# Reading an antibody interface on ribosomal protein uL18c

A glutamate near the end of the target's last helix sat at the centre of this site, with both antibody chains converging on it. The target was large ribosomal subunit protein uL18c from the red algal class Florideophyceae, or possibly one domain of it, and the binder was an antibody Fv. All structures and effects described here came from computer modelling, not from measurement.

Target sequence: MRNKIKGTSVRPRFYVFRSNKHIYAQIIDDTNNTVLTSSSSISQDIKINYKVKLYGNCKISKVIGCDIANKALKKGITQVVFDRGHKLYHGRIKALAEAAREQGIKF

Starting antibody: VH: EVQLVESGGGLVQPGGSLRLSCAASGFTLDDAYIHWVRQAPGKGLEWVARINLLIGATRYADSVKGRFTISADTSKNTAYLQMNSLRAEDTAVYYCAKIDFFSDYNTMDVWGQGTLVTVSS VL: DIQMTQSPSSLSASVGDRVTITCRASQDLYMFGTNKLAWYQQKPGKAPKLLIYWASNLQSGVPSRFSGSGSGTDFTLTISSLQPEDFATYYCQQYDYLPRTFGQGTKVEIK

The two are predicted to dock like this:
């Protein structure tokens, strides 16, 4: 069982979690209990902007990773602590994380 | 056949400007990464800039940040590198290279043949 | 930035020789089950050509005499039996973080 991962204002927590159909990402400042930004495959702006319905699960995971990283970078957040939750690492989480790193988020 | 063709290189004085083009054929520039990589004469490869065409996000090497701008015009299926305030150390062959945004291996598998930029008084 | 150091800078070998080129990264390239290391071949006047991705996976169309090995920070490109068409400069590249960085290159000359 993994110990609790915590982020700070300077290096917030990059939390990724999934359900059967969707994937979610959040950048969290645990010291202030604040979600700094988020992205998910269920959000209406993701569906409109990226035509999410047309992509398979790994493709949408790359889009979400790209989106959350771009939003974080626009807020000046460049370094995070990665937290995949309680699930074992697998293809969708990997795809999301690799896309985020390609945008320039360090973890 | 997937191809990239660079153009716009030439001789320019220090402080001058050039715009390089990277014309794509055999695929559409709407869900790819386009990278610019340069090679000074007799030297190795140096990454310069990247545009993520899915979201329009750009990244630059520190050596060119603030002087170079990468962009794309999807109606012309072409990416561009606007180079301002050119210096002698910018002299190089400039290649554009493609990565498919959705590929698993995320490597530069298609390269253009390059265009030479010479910055000299 | 991740610094990439290749060795040797040049070598001279005969057709049929086994050639080994090494590449060292300033930080670990193993992330999410794969090493973010590629090898390229460049002949004079030509663009680089991808040989190997994920440190050890051969790109389609690349002869099986090329192989890559290593993990983390230390990587090797091997040509098991050098052919005349293998006269070229070889570059390693990390693609874990931007800027994507290349080794300084290894020029392979055939006697």
């Amino acid at each position: 069982m993994r110990n609790k991962i915590k982020g700070t204002s300077v290096r917030p927590r990059f939390y990724v979690f999934r359900s059967n159909k969707h994937i979610y990402a959040q950048i969290i400042d645990d010291t202030n209990n604040t979600v700094l930004t988020s992205s998910s495959s269920i959000s209406q702006d993701i569906k409109i902007n990226y035509k999410v319905k047309l992509y398979g699960n790994c493709k949408i995971s790359k889009v979400i990773g790209c989106d959350i990283a771009n939003k974080a970078l626009k807020k000046g957040i460049t370094q995070v602590v990665f937290d995949r939750g309680h699930k074992l690492y697998h293809g969708r989480i990997k795809a999301l994380a690799e896309a985020a790193r390609e945008q320039g988020i360090k973890f | 056949e997937v191809q990239l063709v660079e153009s716009g290189g030439g001789l320019v004085q220090p402080g001058g400007s050039l715009r390089l083009s990277c014309a794509a054929s055999g695929f559409t520039l709407d869900d790819a990464y386009i990278h610019w990589v340069r090679q000074a004469p007799g030297k190795g490869l140096e990454w310069v800039a990247r545009i993520n065409l899915l979201i329009g996000a750009t990244r630059y090497a520190d050596s060119v940040k603030g002087r170079f701008t990468i962009s794309a015009d999807t109606s012309k299926n072409t990416a561009y590198l606007q180079m301002n305030s050119l210096r002698a150390e910018d002299t190089a062959v400039y290649y554009c290279a493609k990565i498919d945004f959705f590929s698993d291996y995320n490597t530069m598998d298609v390269w253009g043949q390059g265009t030479l930029v010479t910055v000299s008084s | 930035d991740i610094q990439m150091t290749q060795s040797p800078s040049s070598l001279s070998a005969s057709v049929g020789d086994r050639v080994t080129i090494t590449c060292r990264a300033s930080q670990d390239l193993y992330m999410f089950g794969t090493n973010k290391l590629a090898w390229y071949q460049q002949k004079p006047g030509k663009a680089p050509k991808l040989l190997i991705y994920w440190a050890s996976n051969l790109q389609s169309g690349v002869p099986s005499r090329f192989s890559g090995s290593g993990s983390g920070t230390d990587f090797t490109l091997t040509i098991s039996s050098l052919q005349p068409e293998d006269f070229a400069t070889y570059y390693c590249q990390q693609y874990d973080y931007l800027p994507r960085t290349f080794g300084q290159g290894t020029k392979v000359e055939i006697k």

Numbering is sequential along each chain. Antibody residues carry the prefix VH or VL, and unprefixed residues belong to the target. That central glutamate, Glu102, met VH Tyr33, VH Arg50, VH Asn106 and VL Arg100. Each round made substitutions in the incumbent, the best design up to that point, and was judged against it.

## The Lys62 helix and the C-terminal patch

Round 1 made VH F101K + VL K36T. VH Phe101, in CDR-H3, lay against Lys62, Val63 and Cys66, while VL Lys36, in CDR-L1, formed a salt bridge with Glu98. The variant was predicted to bind far less strongly than the incumbent. It could not be placed reliably, so its contacts were unknown. A positive charge beside Lys62 and the loss of a salt bridge were both plausible causes.

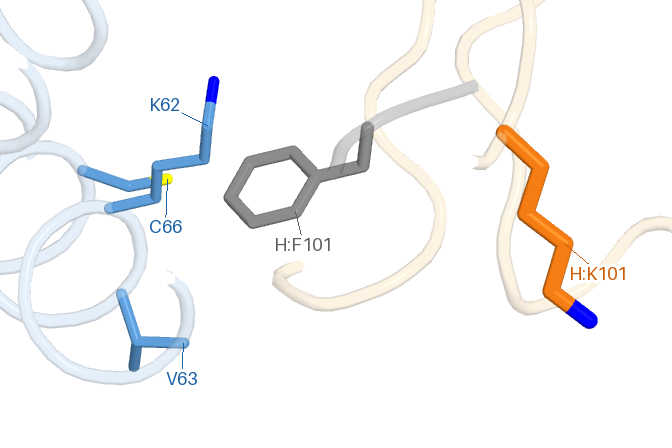
VH F101K, laid onto the earlier design's pose beside Lys62, Val63 and Cys66, with the old side chain gray, the new one orange and target residues blue. Each close-up shows one of several predicted models, with close polar atoms joined by dashes; some don't hold up in repeat predictions, and the text doesn't count them.

Round 2 combined VL F32Y + Y95T + Y97R. VL Phe32 nestled among Phe82, Tyr89, Lys94, Ala97, Glu98 and Phe107, and VL Tyr95 grazed Glu102. VL Tyr97, in CDR-L3, rested on Arg101 and Lys106 and hydrogen-bonded to Arg101 and the Phe107 backbone. The computed effect was highly unfavorable for binding. Again no trustworthy arrangement emerged, although an arginine among basic neighbours was one suspect.

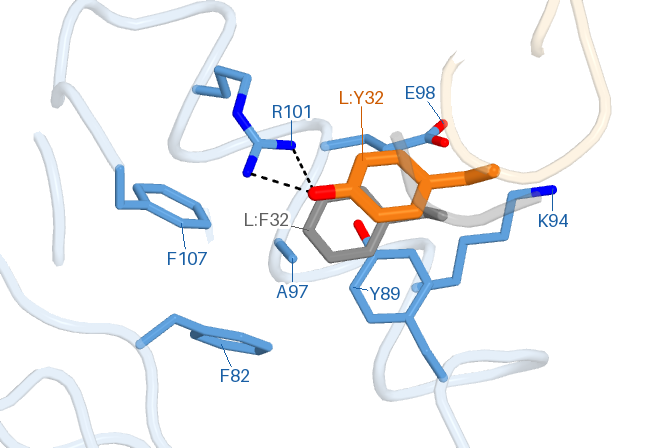
VL F32Y near Phe82, Tyr89, Lys94 and Phe107.

Round 3 paired VH F101Y + VL Y97S, changing the ring against the Lys62 helix and the ring against Arg101 and Lys106. This binder was expected to grip the target worse. VH Tyr101 kept the old contacts and added hydrogen bonds to the backbone of Lys62 and Val63, but VL Ser97 only brushed Arg101. The loss probably outweighed any gain, and the starting design remained the incumbent.

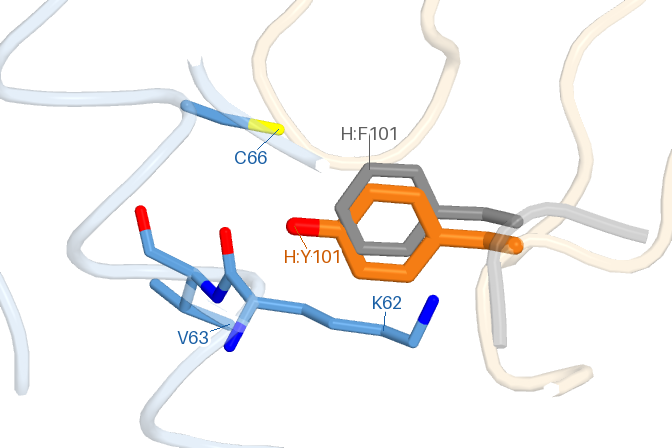
VH F101Y beside Lys62, Val63 and Cys66.

## Around Glu98 and Arg101

Round 4 introduced VH N106Y + VL M31F + VL D96Y. VH Asn106 hydrogen-bonded to Glu102, VL Met31 leaned on Arg101, and VL Asp96 formed a salt bridge with that arginine. The modelled interface became stronger, and all three substitutions were carried forward.

VH Tyr106 covered Glu98 and Glu102 and hydrogen-bonded to Lys62, which also gained a salt bridge from VH Asp104. VL Phe31 spread over Ala97, Glu98, Arg101 and Phe107. VL Tyr96 lay along Arg101 and hydrogen-bonded to it, while VL Tyr97 lost its own bond to that residue. Long charged side chains have nonpolar stems that rings can cover, which may explain the gain, though no substitution could be credited alone.

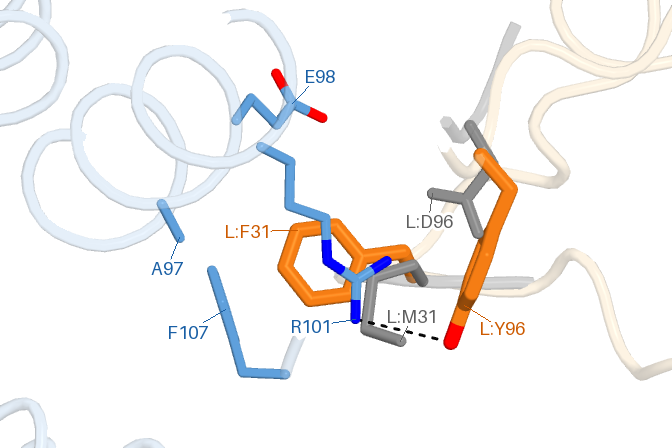
VL M31F + D96Y with Ala97, Glu98, Arg101 and Phe107.

Round 5 tried VL F32I + Y96D + Y97E. VL Phe32 now touched Phe82, Arg84, Ile93, Lys94 and Ala97, VL Tyr96 held Arg101, and VL Tyr97 reached Arg101, Lys106 and Phe107. The set was predicted to preserve affinity, and the incumbent stayed. VL Ile32 retained only Lys94, VL Glu97 skimmed Lys106, and VL Asp96 restored the salt bridge to Arg101. Charge pairing on this basic patch may have offset the lost packing.

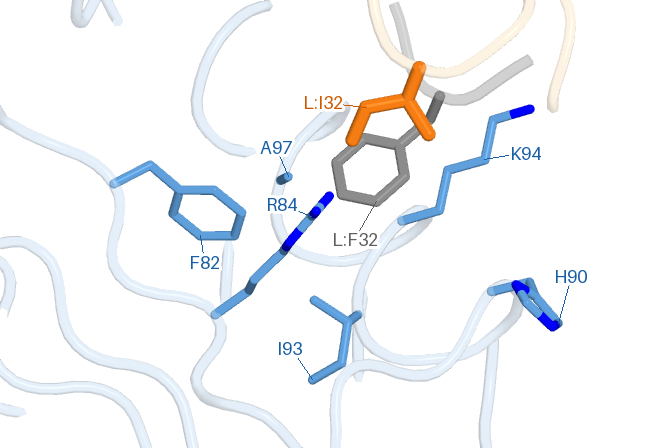
VL F32I near Phe82, Arg84, Ile93, Lys94 and Ala97.

Round 6 made VL F31W + Y96F + Y97S, altering three rings that surrounded Arg101. Predicted binding was weaker than the incumbent's. VL Trp31 kept Arg101 and Phe107 but traded Ala97 and Glu98 for Phe82. VL Phe96 stayed against Arg101 without a hydrogen bond, and VL Ser97 made no lasting contact. Removing polar partners from the arginine's surroundings may have hurt.

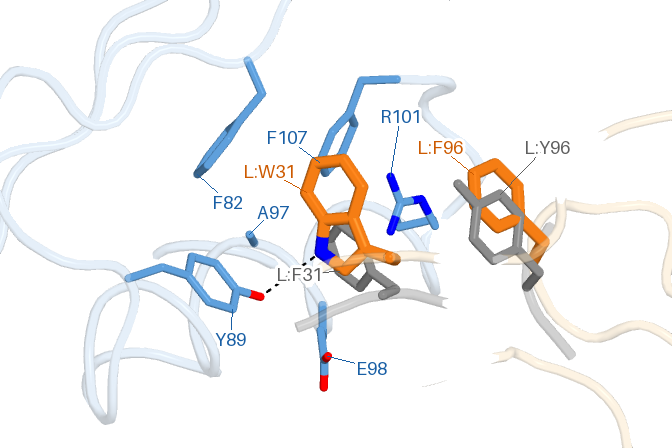
VL F31W + Y96F among Phe82, Ala97, Glu98, Arg101 and Phe107.

## From Tyr50 across to Arg84

Round 7 combined VH I55V + VH T107V + VL Y96S. VH Ile55, in CDR-H2, touched Tyr50, Cys66 and Asn70, VH Thr107 had no steady partner, and VL Tyr96 lay on Arg101. The computed effect was neutral, leaving the incumbent in place. VH Val55 gave up only Asn70, and VH Val107 stayed out of contact. VL Ser96 still hydrogen-bonded to Arg101, and VL Tyr97 regained its bond there, perhaps compensating for the missing ring.

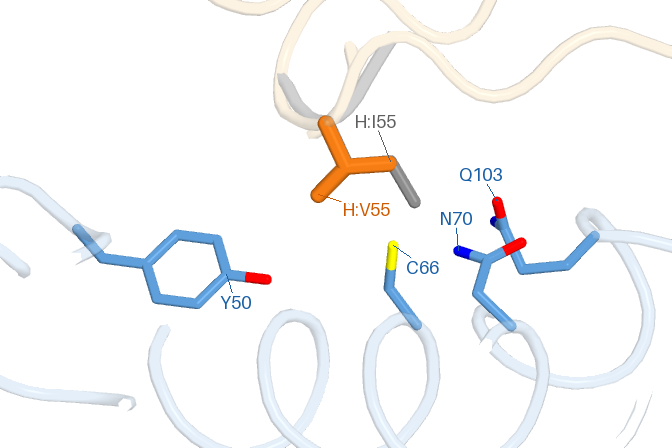
VH I55V beside Tyr50, Cys66 and Asn70.

Round 8 paired VH F101W + VL Y97F. VH Phe101 spanned Lys62, Val63 and Cys66, and VL Tyr97 hydrogen-bonded to the Phe107 backbone. The modelled grip on the target was worse. VH Trp101 touched only Val63, while VL Phe97 kept Arg101 and Lys106 but lost the hydrogen bond. Excess bulk against the helix or the missing hydroxyl could have been responsible.

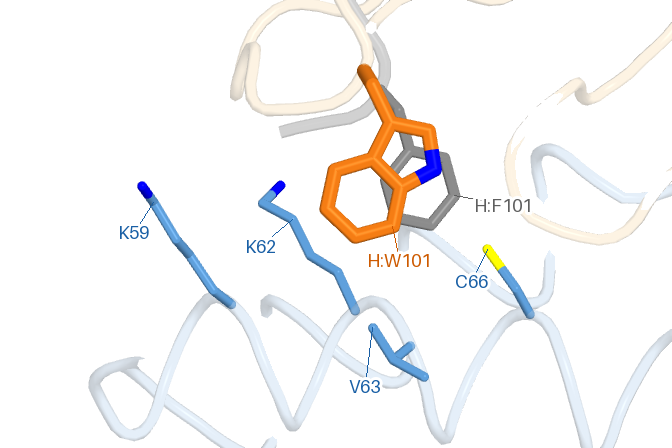
VH F101W near Lys59, Lys62, Val63 and Cys66.

Round 9 introduced VH F101I + VH T107V + VL F32E, replacing the ring on the Lys62 helix, the noncontacting threonine and the ring near Phe82 and Arg84. The predicted interface was neither stronger nor weaker, and nothing was kept. VH Ile101 just reached Lys62, but neighbouring VH Phe102 picked up that lysine. VL Glu32 formed a salt bridge with Arg84 and touched Tyr89. New contacts apparently balanced the losses, which included VH Tyr33's hydrogen bond to Gln103.

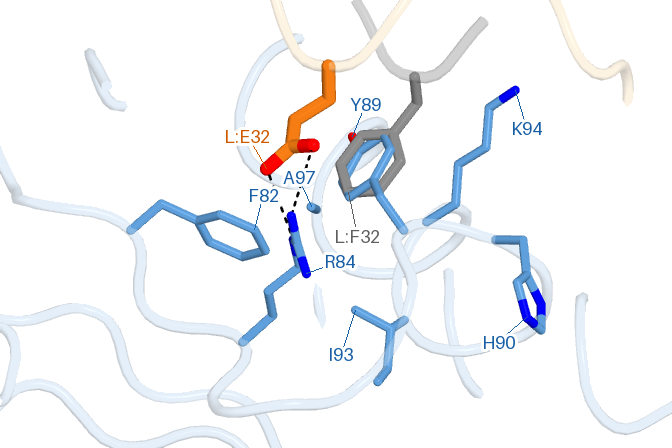
VL F32E near Phe82, Arg84, Tyr89 and Lys94.

## The end of the last helix

Round 10 made VH R50Y + VL Y96R. VH Arg50 hydrogen-bonded to the Glu102 backbone, and VL Tyr96 partnered Arg101. The pair was predicted to reduce affinity. VH Tyr50 shifted to Gln103, bonding to its backbone and side chain. VL Arg96 bonded to the Phe107 backbone but put its positive charge close to Arg101. Repulsion was a likely cost, possibly compounded by losing the bond to Glu102.

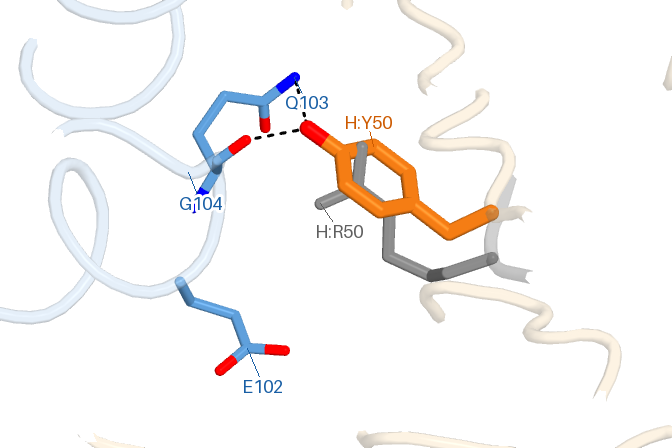
VH R50Y beside Glu102, Gln103 and Gly104.

Round 11 tried VL T34N + Y97R. VL Thr34 lightly touched Lys94 and Glu98, and VL Tyr97 contacted Arg101, Lys106 and Phe107. The variant was expected to bind less strongly. VL Asn34 gained a hydrogen bond to Lys94, but VL Arg97 pressed against Arg101 and lost the other partners. Like charges again seemed the likeliest problem.

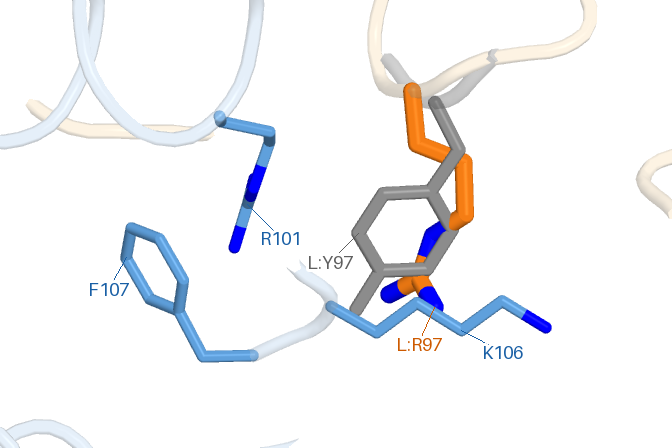
VL Y97R with Arg101, Lys106 and Phe107.

Round 12 combined VH Y106E + VL Y97Q. VH Tyr106 linked Lys62 with Glu98 and Glu102, while VL Tyr97 lay against the C-terminal residues. The computed effect was unfavorable. VH Glu106 sat close to the similarly charged Glu98, the salt bridge from VH Asp104 to Lys62 disappeared, and VL Gln97 only grazed Lys106. An acid probably suited this acidic stretch poorly.

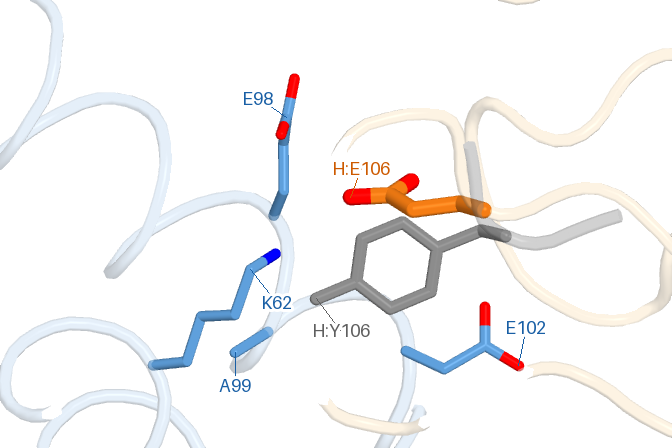
VH Y106E near Lys62, Glu98, Ala99 and Glu102.

Round 13 introduced VH A32K + I99M, in CDR-H1 and CDR-H3 respectively. Neither original residue touched the target consistently. This binder was predicted to grip the target better and became the incumbent. VH Met99 reached Glu102, whereas VH Lys32 made no steady contact. The longer, flexible methionine may have filled space beside the glutamate, although an indirect contribution from the lysine could not be excluded.

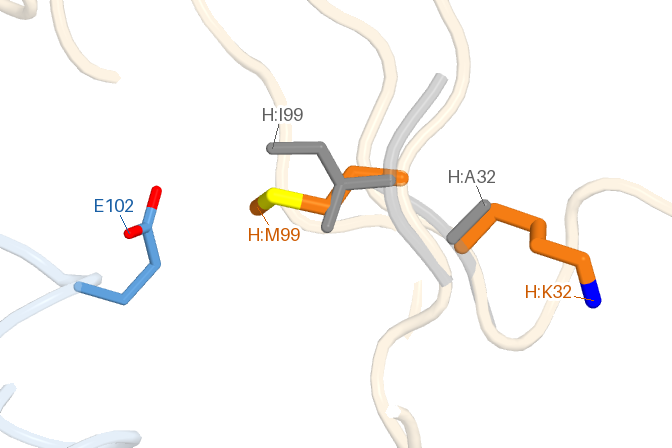
VH I99M + A32K with Glu102.

## The CDR3 loops and their neighbours

Round 14 made VL Y96N + Y97M + R100K. Both tyrosines lay against Arg101, VL Tyr97 also reached Lys106 and Phe107, and VL Arg100 formed a salt bridge with Glu102. The modelled interface was about as strong as before, so the incumbent stayed. VL Asn96 hydrogen-bonded to Arg101, VL Met97 rested on it, and VL Lys100 maintained the salt bridge. The VL Leu98 backbone also bonded to Lys106. Different side chains seemed able to do similar jobs here.

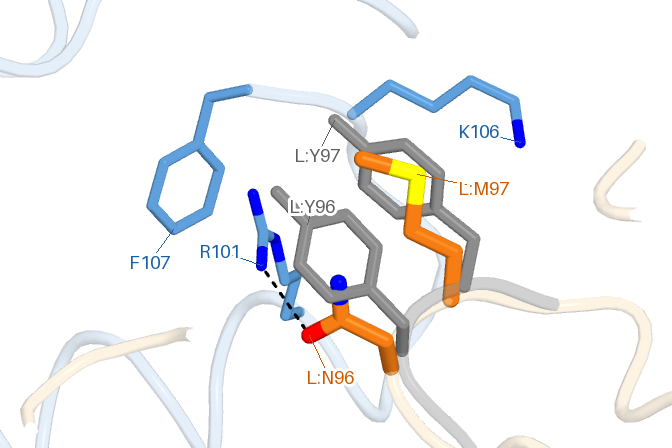
VL Y97M + Y96N beside Arg101, Lys106 and Phe107.

Round 15 paired VH F101I + VL Y30N. VH Phe101 contacted Lys62, Val63 and Cys66, and VL Tyr30 had no steady partner. The pair was predicted to enhance affinity and was carried forward. VH Ile101 made only glancing contact with Lys62, and VL Asn30 had no lasting contact. VH Phe102 gained Lys62, VL Phe31 exchanged Ala97 and Glu98 for Tyr89, and the VL Tyr96 backbone bonded to Arg101. The loops may have settled better, but the contacts did not clearly explain the gain, and VH F101I had been part of a neutral set in round 9.

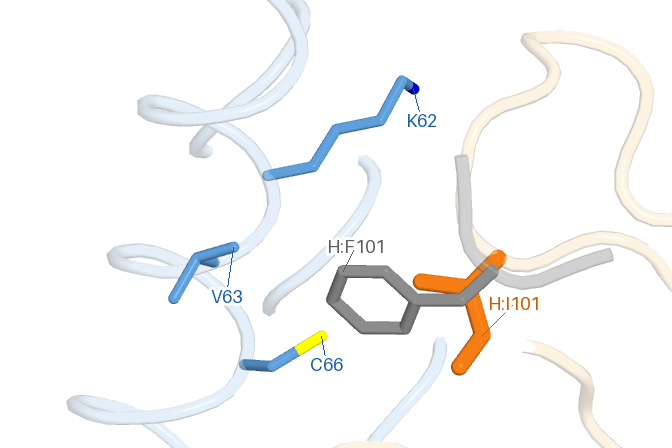
VH F101I beside Lys62, Val63 and Cys66.

Round 16 tried VH A57Q + Y106W. VH Ala57 skimmed Asn70 and Gln103, while VH Tyr106 hydrogen-bonded to Lys62 and covered Glu98 and Glu102. Predicted binding was far weaker, and the incumbent stayed. VH Gln57 lay against Gln103 and bonded to its backbone. VH Trp106 touched Glu98, Ala99 and Glu102, with its hydrogen bond going to Glu98 instead of Lys62. Crowding or that lost link may have mattered, but the contacts did not account for so large a drop.

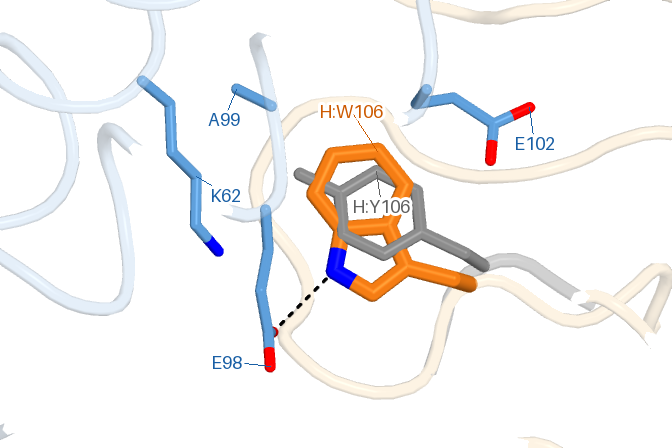
VH Y106W among Lys62, Glu98, Ala99 and Glu102.

## What the target wants

The best design came from round 15 and carried VH A32K + I99M + F101I + N106Y and VL Y30N + M31F + D96Y. Its interface was modelled with confidence, and it was predicted to bind far better than the starting antibody.

Final antibody: VH: EVQLVESGGGLVQPGGSLRLSCAASGFTLDDKYIHWVRQAPGKGLEWVARINLLIGATRYADSVKGRFTISADTSKNTAYLQMNSLRAEDTAVYYCAKMDIFSDYYTMDVWGQGTLVTVSS VL: DIQMTQSPSSLSASVGDRVTITCRASQDLNFFGTNKLAWYQQKPGKAPKLLIYWASNLQSGVPSRFSGSGSGTDFTLTISSLQPEDFATYYCQQYYYLPRTFGQGTKVEIK

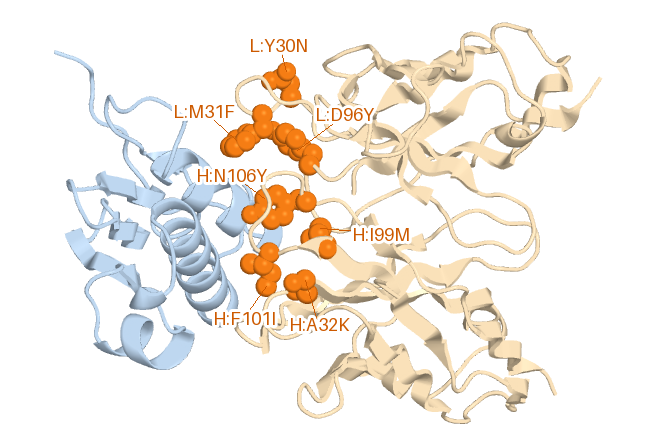
The whole final complex, with the target pale blue, the binder pale orange and side chains that differ from the start as orange spheres.

The predictions favored enclosing Glu102 with VH Tyr33, VH Met99 and VH Tyr106, alongside a backbone bond from VH Arg50 and a positive charge at VL 100. Tyrosine at VH 106 also linked this helix to Lys62, which paired with VH Asp104, while VL Lys36 paired with Glu98. Nonpolar side chains at VH 54, 55 and 102 covered the area around Tyr50, Val63 and Cys66, and VH Tyr33, Asn52 and Arg59 held Gln103.

Around Arg101, the predictions favored phenylalanine at VL 31 and a hydrogen-bonding residue at VL 96. Tyrosine was the safest choice at VL 97, although glutamate and methionine appeared in neutral sets. VL 32 tolerated isoleucine or glutamate, and VH 101 did not need a ring.

The models disfavored variants with arginine beside Arg101, glutamate beside Glu98, lysine at VH 101, or tryptophan at VH 101, VH 106 or VL 31. Since every substitution came with others, these were patterns across combinations, and extra contacts alone did not guarantee better predicted binding.